Biochemist: The target is an anti-sigma factor antagonist from Streptosporangiaceae, and the binder is a nanobody.

Target sequence: MTTPLEISVSEHKTVTVITLAGELDIATGDMVRSVVKELVGEGRTRVVIDASPLRFCDASGLEALLDSRAYILSVGGSLRLAGVHGVLALVLDVTGLRDLFVINKTPAESVTALSVTRQLSVV

Starting design: QLQLVESGGGLVQAGGSLRLSCTASGSALLMGWFRQGPGKEREFVAYISWRSGNTYYADSVKGRFTISRDNAKNTLYLQMNSLKSEDTAVYYCAAIPAGGPVQVVWGKGTRVTVSS

Predicted starting complex, target first:
Amino acid sequence: MTTPLEISVSEHKTVTVITLAGELDIATGDMVRSVVKELVGEGRTRVVIDASPLRFCDASGLEALLDSRAYILSVGGSLRLAGVHGVLALVLDVTGLRDLFVINKTPAESVTALSVTRQLSVV
Amino acid sequence: QLQLVESGGGLVQAGGSLRLSCTASGSALLMGWFRQGPGKEREFVAYISWRSGNTYYADSVKGRFTISRDNAKNTLYLQMNSLKSEDTAVYYCAAIPAGGPVQVVWGKGTRVTVSS
């Protein structure tokens, strides 16, 4: 059966991209938490959440993102959001919680940022 | 319908401590504190989730501020330690009600002034 949220996971070198398509809310937030927990258990702690195909997010959805952030950070990992737009952008603006997240326009930019060290850019 | 009543603001010297309180008239998914310093936009300080009890802090206050809740009193606290002049702001209690469109219910704010 089709769920209102579809989660896909892709690997890009040492970076894992979680793509959220559909609706992130009270009914689907635990799906995101579970995927993050599994990735961390596999040693995958450099994570991008791509919200480009996300059509809906409410306060419960935001809570799921905050919980996922806290878990990744607790093991020394890194989390970035990409493709923040529409309702998720509104939720972040209204709550004033945008600054808790490192946000890139595109998932490709997030992957690049997590894949390299910034020392390589200075000579 | 959700109402927030704040207290605890005041004048304090740098390095001092202050405890803010906010009593809520009902339930929310998230409750927290924001602040607005002179010439700045309102910024996030801390949130606590009512569902999970998880806490979230802005980097600028982590390790110095502690958010907590007393469920019996339906009251949110912000314990502020090691205060700095940069912490001078009007502090607002904020809540996101369960259900409906996402919106923030704000308290009227309480002023905290940190003198050096």

Numbering runs sequentially along each chain, without an antibody scheme. How does the starting design sit?

Structural biologist: It covers a mostly helical surface. On the polar side, binder Arg51 forms a salt bridge with target Asp30, Ser49 hydrogen-bonds to target Glu63, and Asn54 and Tyr56 to target Asp67. On the nonpolar side, binder Phe34, Phe44, Tyr47, Ile96, Val102 and Val104 lie over the target stretch from Val91 to Leu100.

All structures and effects on binding here are computed rather than measured. Each round makes a substitution in the best design so far, the reference, and is judged against it.

Biochemist: What does R51F do in the binder's CDR2 loop?

Structural biologist: The modelled interface deteriorates. Arg51 pairs with target Asp30, despite the like charge of target Arg33 nearby. Phenylalanine cannot form that salt bridge, a plausible cost, though the variant has no reliable placement to inspect.

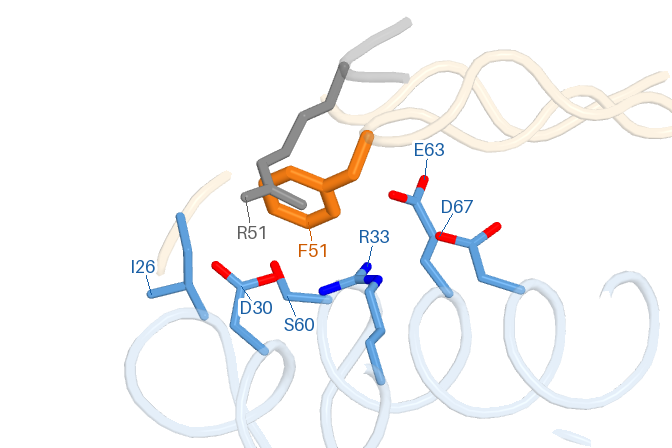
R51F near target Asp30, Arg33 and Glu63, with the old side chain gray, the new one orange and target residues blue. Throughout, dashed lines are the polar contacts of just the one model drawn; the text goes by what most predictions agree on, which may be fewer bonds.

Biochemist: And I96L, at the start of CDR3?

Structural biologist: It is inferior by the score. Ile96 rests on target Thr95, and with leucine the docking becomes uncertain. The side chains are equal in size, so the position of the branch may matter.

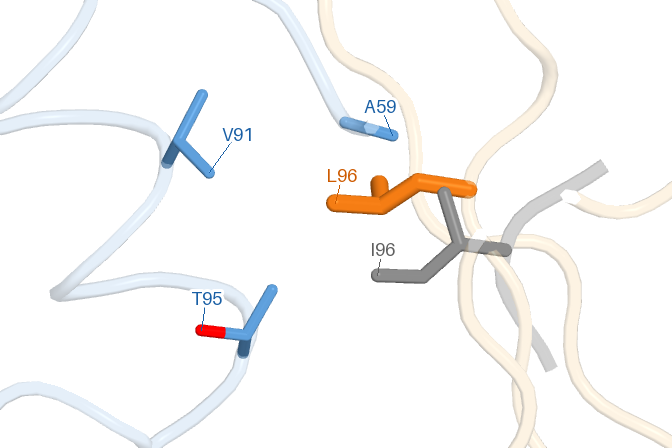
I96L beside target Ala59, Val91 and Thr95.

Biochemist: What about S52R, in CDR2?

Structural biologist: The modelled interface improves greatly, and this becomes the reference. Ser52 only grazes target Glu63 and Asp67, whereas arginine forms salt bridges with Asp30 and Asp67 and lies against Arg33, despite their shared charge. Binder Arg51 gives up its own bridge and its closeness to Arg33, and Val104 leaves target Val94. Spanning the acidic residues probably outweighs the lost contacts.

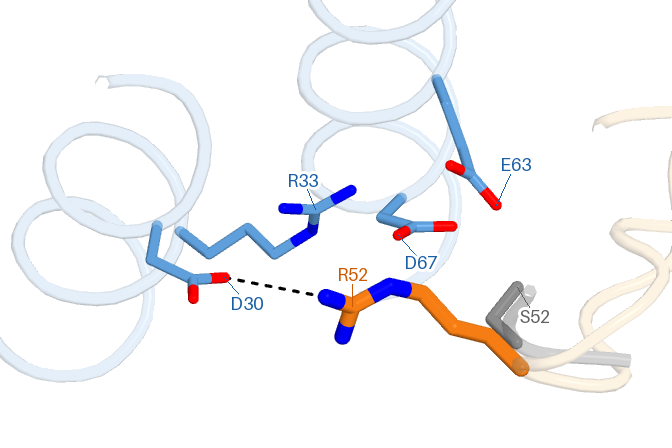
S52R among target Asp30, Arg33, Glu63 and Asp67.

Biochemist: With Arg52 carried forward, how does V102I fare in CDR3?

Structural biologist: It is expected to reduce affinity. Valine touches target Asp58, Ala59 and Val91; isoleucine trades Asp58 for Thr95, while binder Ser49 gains packing against target Glu63. The extra carbon may displace a loop that already fits closely.

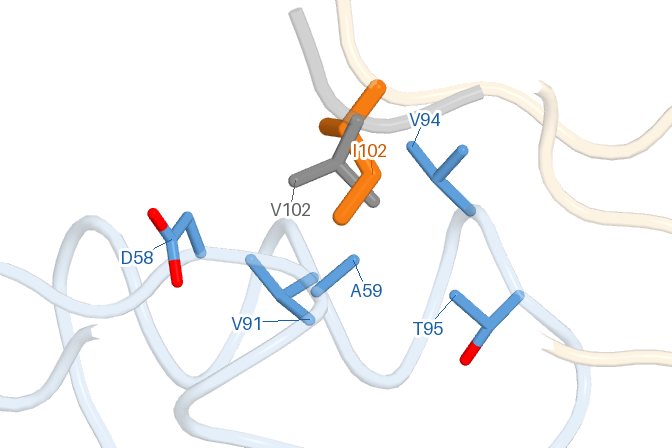
V102I with target Asp58, Ala59, Val91 and Thr95.

Biochemist: What happens with S49T, in CDR2?

Structural biologist: The modelled interface deteriorates sharply. Ser49 hydrogen-bonds to target Glu63, and the threonine variant finds no convincing position. Since the hydroxyl is retained, I suspect there is little room for the added methyl group.

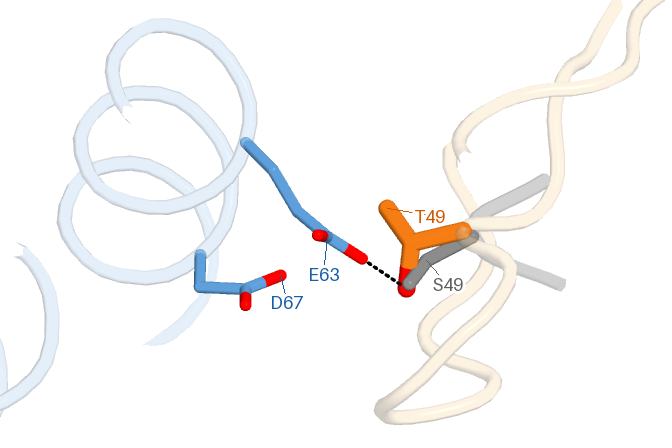
S49T near target Glu63 and Asp67.

Biochemist: And Q103K, in CDR3?

Structural biologist: Predicted binding is essentially unchanged, and the reference keeps glutamine. Either side chain merely brushes target Val94, which may explain the tolerance. Binder Ser49 loses its hydrogen bond to target Glu63 at no evident cost.

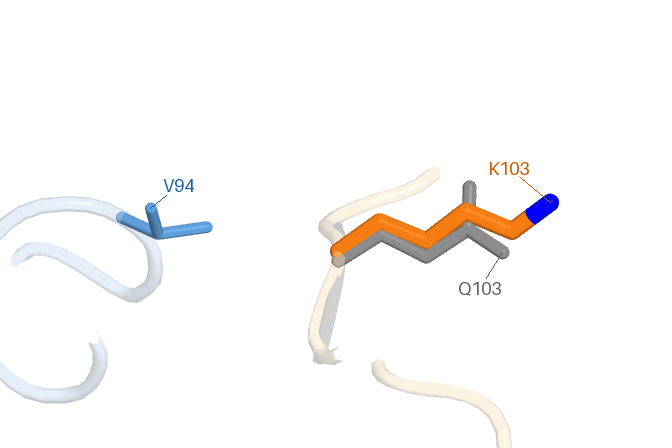
Q103K beside target Val94.

Biochemist: What does L30V do, in the CDR1 region?

Structural biologist: It is far inferior by the score. Leu30 meets Leu66 on a target helix, and the shorter valine may fail to reach it, although the variant's pose is too uncertain to tell.

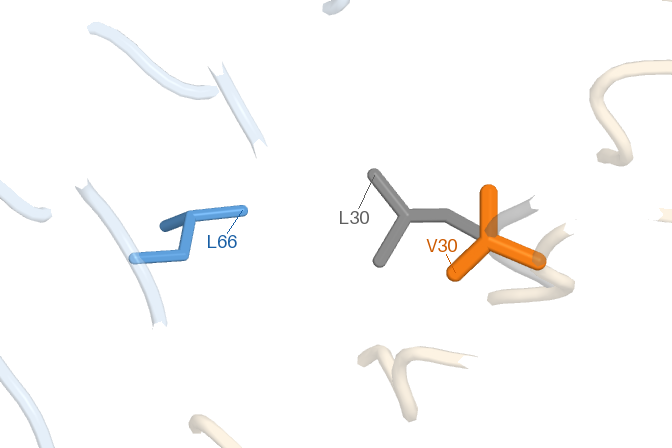
L30V near target Leu66, with the variant laid onto the earlier design's pose.

Biochemist: And L29I, next door?

Structural biologist: The modelled interface holds about level, so Leu29 stays. Both isomers contact target Ala59 and Glu63, though with isoleucine binder Phe34 loses touch with target Gly96. This site seems to accept either branching pattern.

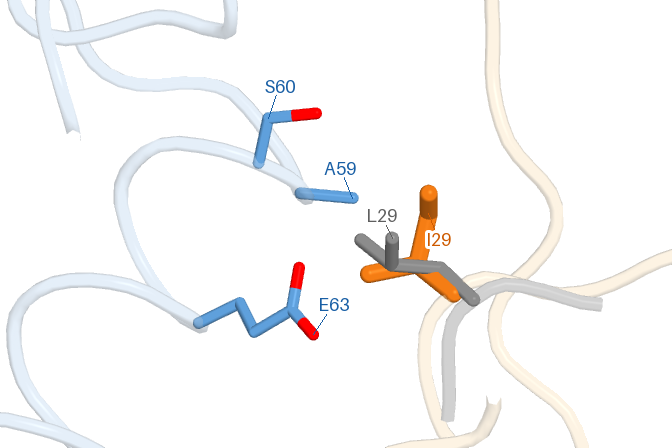
L29I with target Ala59, Ser60 and Glu63.

Biochemist: How about Y56L, on the strand leaving CDR2?

Structural biologist: A large reduction in affinity is expected. Tyr56 lays its ring against target Leu66 and Leu100 and hydrogen-bonds to Asp67, suiting a border between nonpolar and acidic surfaces. Leucine has neither ring nor hydroxyl, which may be why no dependable complex emerges.

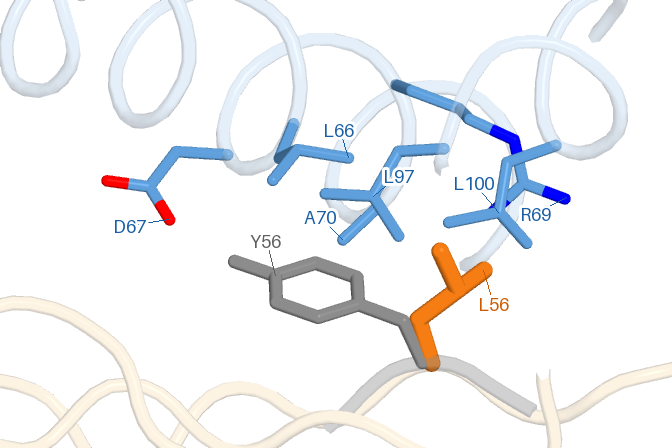
Y56L near target Leu66, Asp67 and Leu100, with the variant laid onto the earlier design's pose.

Biochemist: What comes of V102P, in CDR3?

Structural biologist: The modelled interface deteriorates severely. Valine's fit against target Asp58, Ala59 and Val91 gives way to an uncertain arrangement. Proline restricts the backbone and removes its amide hydrogen, so it may distort the loop.

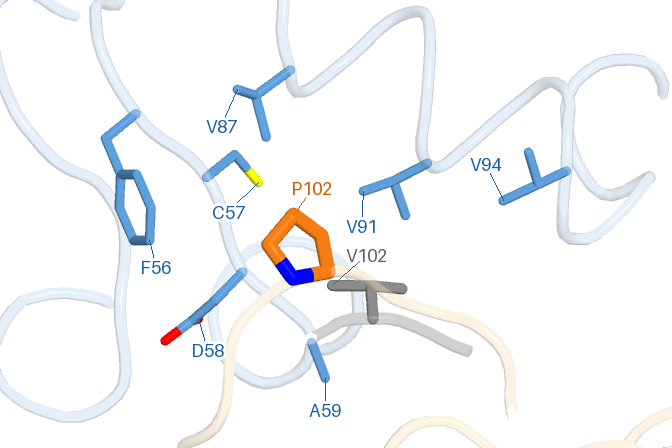
V102P among target Cys57, Asp58, Ala59 and Val91.

Biochemist: And R52W, in CDR2?

Structural biologist: It is much inferior by the score. Tryptophan lies against target Arg33, Lys37 and Asp67 but forms no salt bridges. Binder Ser49 moves its hydrogen bond to target Asp67 while packing against Glu63, binder Trp50 gains a backbone hydrogen bond to Glu63, and Phe34 leaves target Gly96. The new contacts apparently cannot replace the charge pairing.

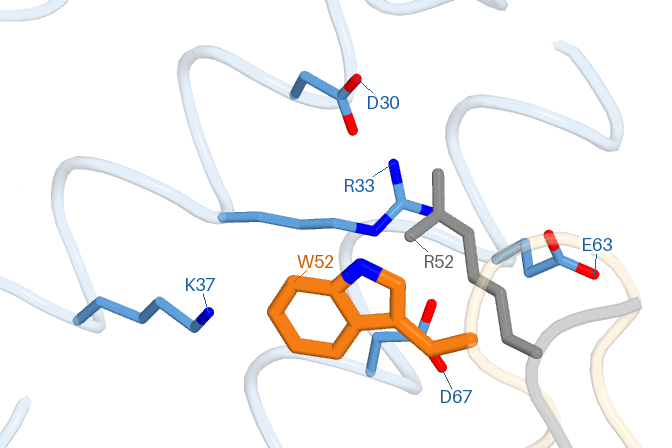
R52W with target Asp30, Arg33, Lys37 and Asp67.

Biochemist: What does Y47I do, on the strand entering CDR2?

Structural biologist: It is expected to enhance affinity, and it joins Arg52 in the reference. Both side chains contact target Leu97, but binder Tyr56 now adds a hydrogen bond to the backbone of target Leu66. Removing the bulky ring may let this face settle more closely.

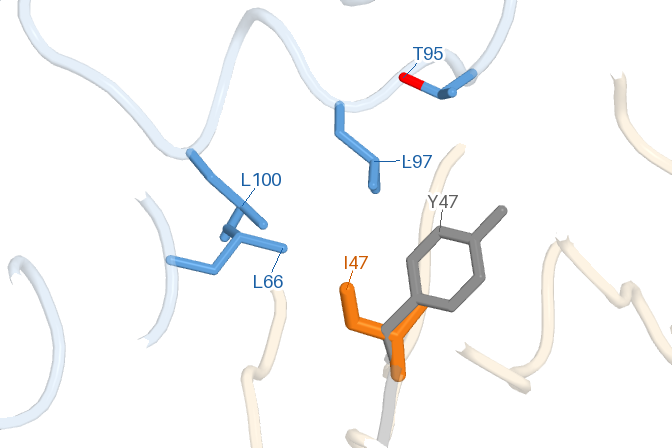
Y47I near target Leu66, Thr95, Leu97 and Leu100.

Biochemist: How does V102I behave on this background?

Structural biologist: This round is far inferior by the score. Valine here touches target Ala59 and Val91, while the isoleucine variant cannot be placed with confidence. Its loss on both backgrounds suggests a size limit at this CDR3 position.

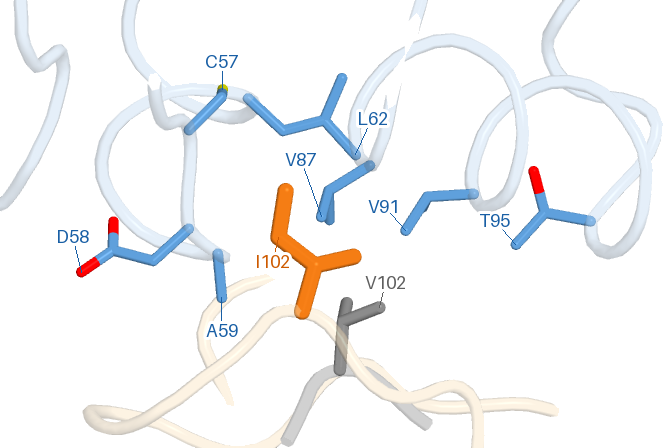
V102I among target Asp58, Ala59, Leu62 and Val91.

Biochemist: And V104W, toward the end of CDR3?

Structural biologist: The modelled interface deteriorates markedly. Valine rests on target Thr95; tryptophan keeps that contact, hydrogen-bonds to the Thr95 backbone and reaches Leu97. However, binder Ile96 loses Thr95, and Ser49 loses its bond to target Glu63. The large ring may make its contacts at the expense of the wider fit.

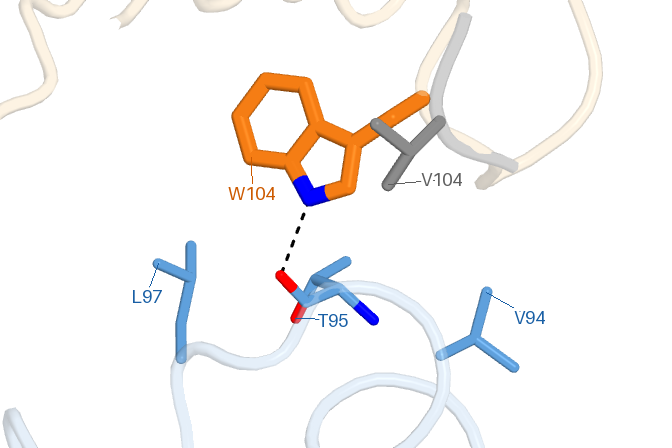
V104W beside target Val94, Thr95 and Leu97.

Biochemist: What about R52Y, in CDR2?

Structural biologist: It is expected to reduce affinity greatly. Tyrosine lies against target Arg33 and Asp67 without arginine's salt bridges. Binder Arg51 returns to target Asp30, near Arg33, and Leu29 picks up target Ser60, but these do not compensate. As with tryptophan, the missing charge is the likely cause.

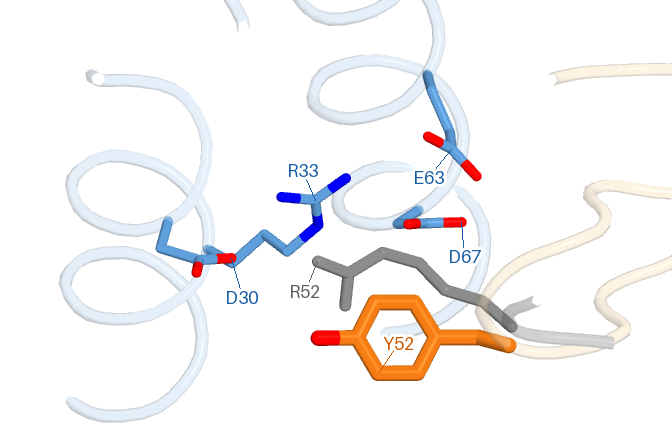
R52Y with target Asp30, Arg33, Glu63 and Asp67.

Biochemist: How does L29S fare in CDR1?

Structural biologist: By the score it is far inferior. Leucine covers target Ala59 and Glu63, and with serine the binding mode is unresolved. Given that isoleucine is tolerated, the position probably needs nonpolar bulk.

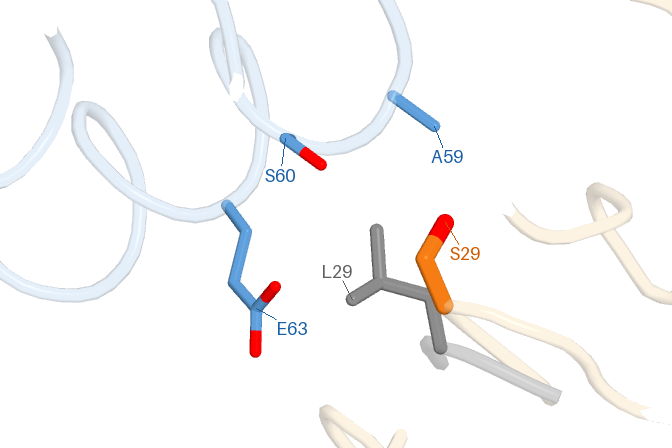
L29S near target Ala59, Ser60 and Glu63.

Biochemist: And I47L, just ahead of CDR2?

Structural biologist: The modelled interface improves, so the reference now carries Leu47 with Arg52. Leucine contacts target Leu97 just as isoleucine does, and binder Val102 loses target Ala59. Those contacts do not explain the gain, though leucine's shape may be easier to accommodate.

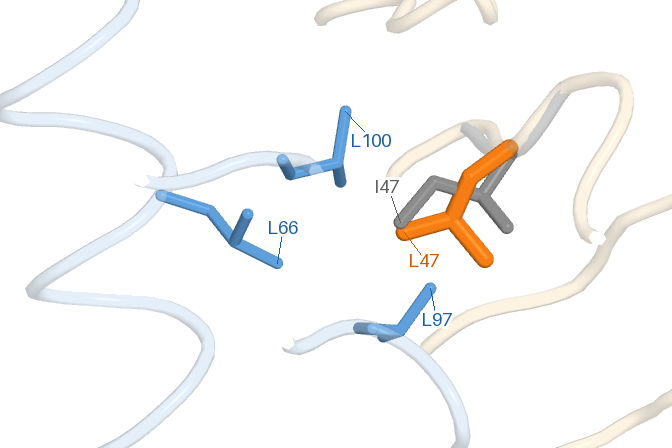
I47L beside target Leu66, Leu97 and Leu100.

Biochemist: What does I96V do in CDR3?

Structural biologist: Affinity is expected to fall steeply. Isoleucine sits against target Thr95, whereas valine only skims Thr95 and Ala59, although binder Val102 regains Ala59. Taken with I96L, this suggests that both isoleucine's length and its branching matter.

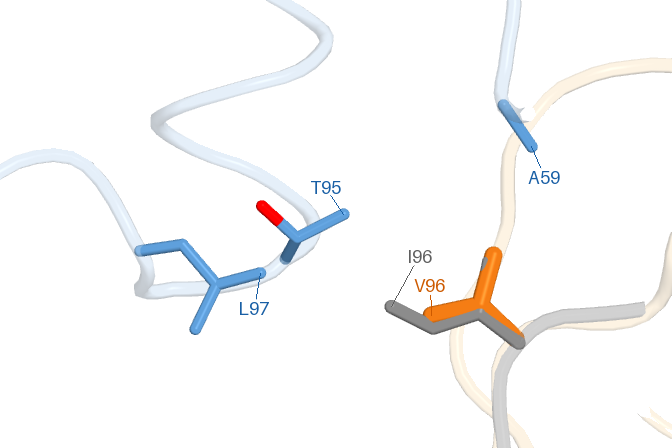
I96V with target Ala59, Thr95 and Leu97.

Biochemist: And L47W, ahead of CDR2?

Structural biologist: The modelled interface deteriorates greatly. Tryptophan retains target Leu97 and adds packing with Thr95 and a hydrogen bond to its backbone. Meanwhile binder Tyr56 loses target Ala70 and its bond to the Leu66 backbone, and binder Leu29 loses target Glu63. A bulky ring here probably holds neighbouring residues away from the target helix, so Leu47 stays.

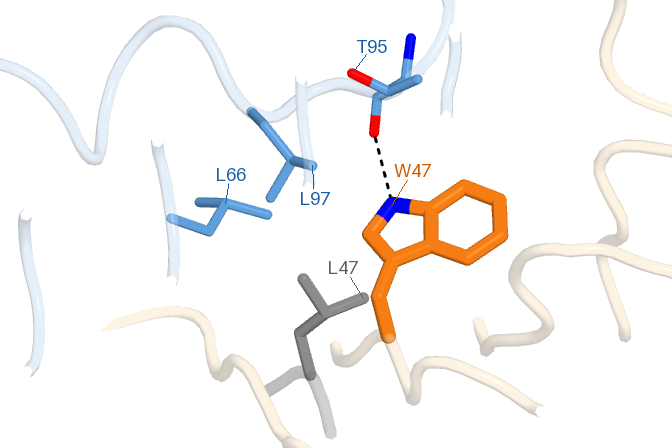
L47W near target Leu66, Thr95 and Leu97.

Biochemist: Which design comes out best overall?

Structural biologist: The one carrying S52R and Y47L, the latter reached by way of isoleucine. It is far superior to the start by the score, and its interface is predicted with confidence.

Final design: QLQLVESGGGLVQAGGSLRLSCTASGSALLMGWFRQGPGKEREFVALISWRRGNTYYADSVKGRFTISRDNAKNTLYLQMNSLKSEDTAVYYCAAIPAGGPVQVVWGKGTRVTVSS

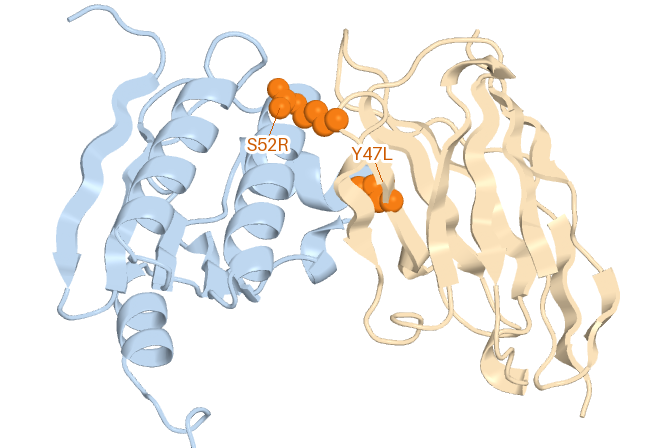
The whole final complex, with the target pale blue, the binder pale orange and the substituted side chains, Leu47 and Arg52, as orange spheres.

Biochemist: So what does this target want from a binder?

Structural biologist: On the polar side, the predictions favor arginine at binder position 52, long and positive enough to link target Asp30 and Asp67. Around it, they favor a small serine at 49 facing target Glu63, and tyrosine at 56, which combines packing near target Leu66 with hydrogen bonding. Binder Asn54 also bonds to Asp67, but no substitution tests it.

On the nonpolar side, they favor closely fitted aliphatic residues in the binder: Leu47 on target Leu97, Leu30 on target Leu66, Ile96 and Val104 on target Thr95, and Val102 on target Val91. Position 29 accepts leucine or isoleucine, and the peripheral 103 glutamine or lysine. Binder Phe34 and Phe44 add framework contacts whose importance is untested.

The predictions argue against aromatic replacements for Arg52, tryptophan at 47 or 104, shorter side chains at 29, 30 or 96, and proline at 102. Even the conservative S49T, I96L and V102I are expected to reduce affinity. What they favor is a side chain that matches the local charge and shape while leaving its neighbours well seated.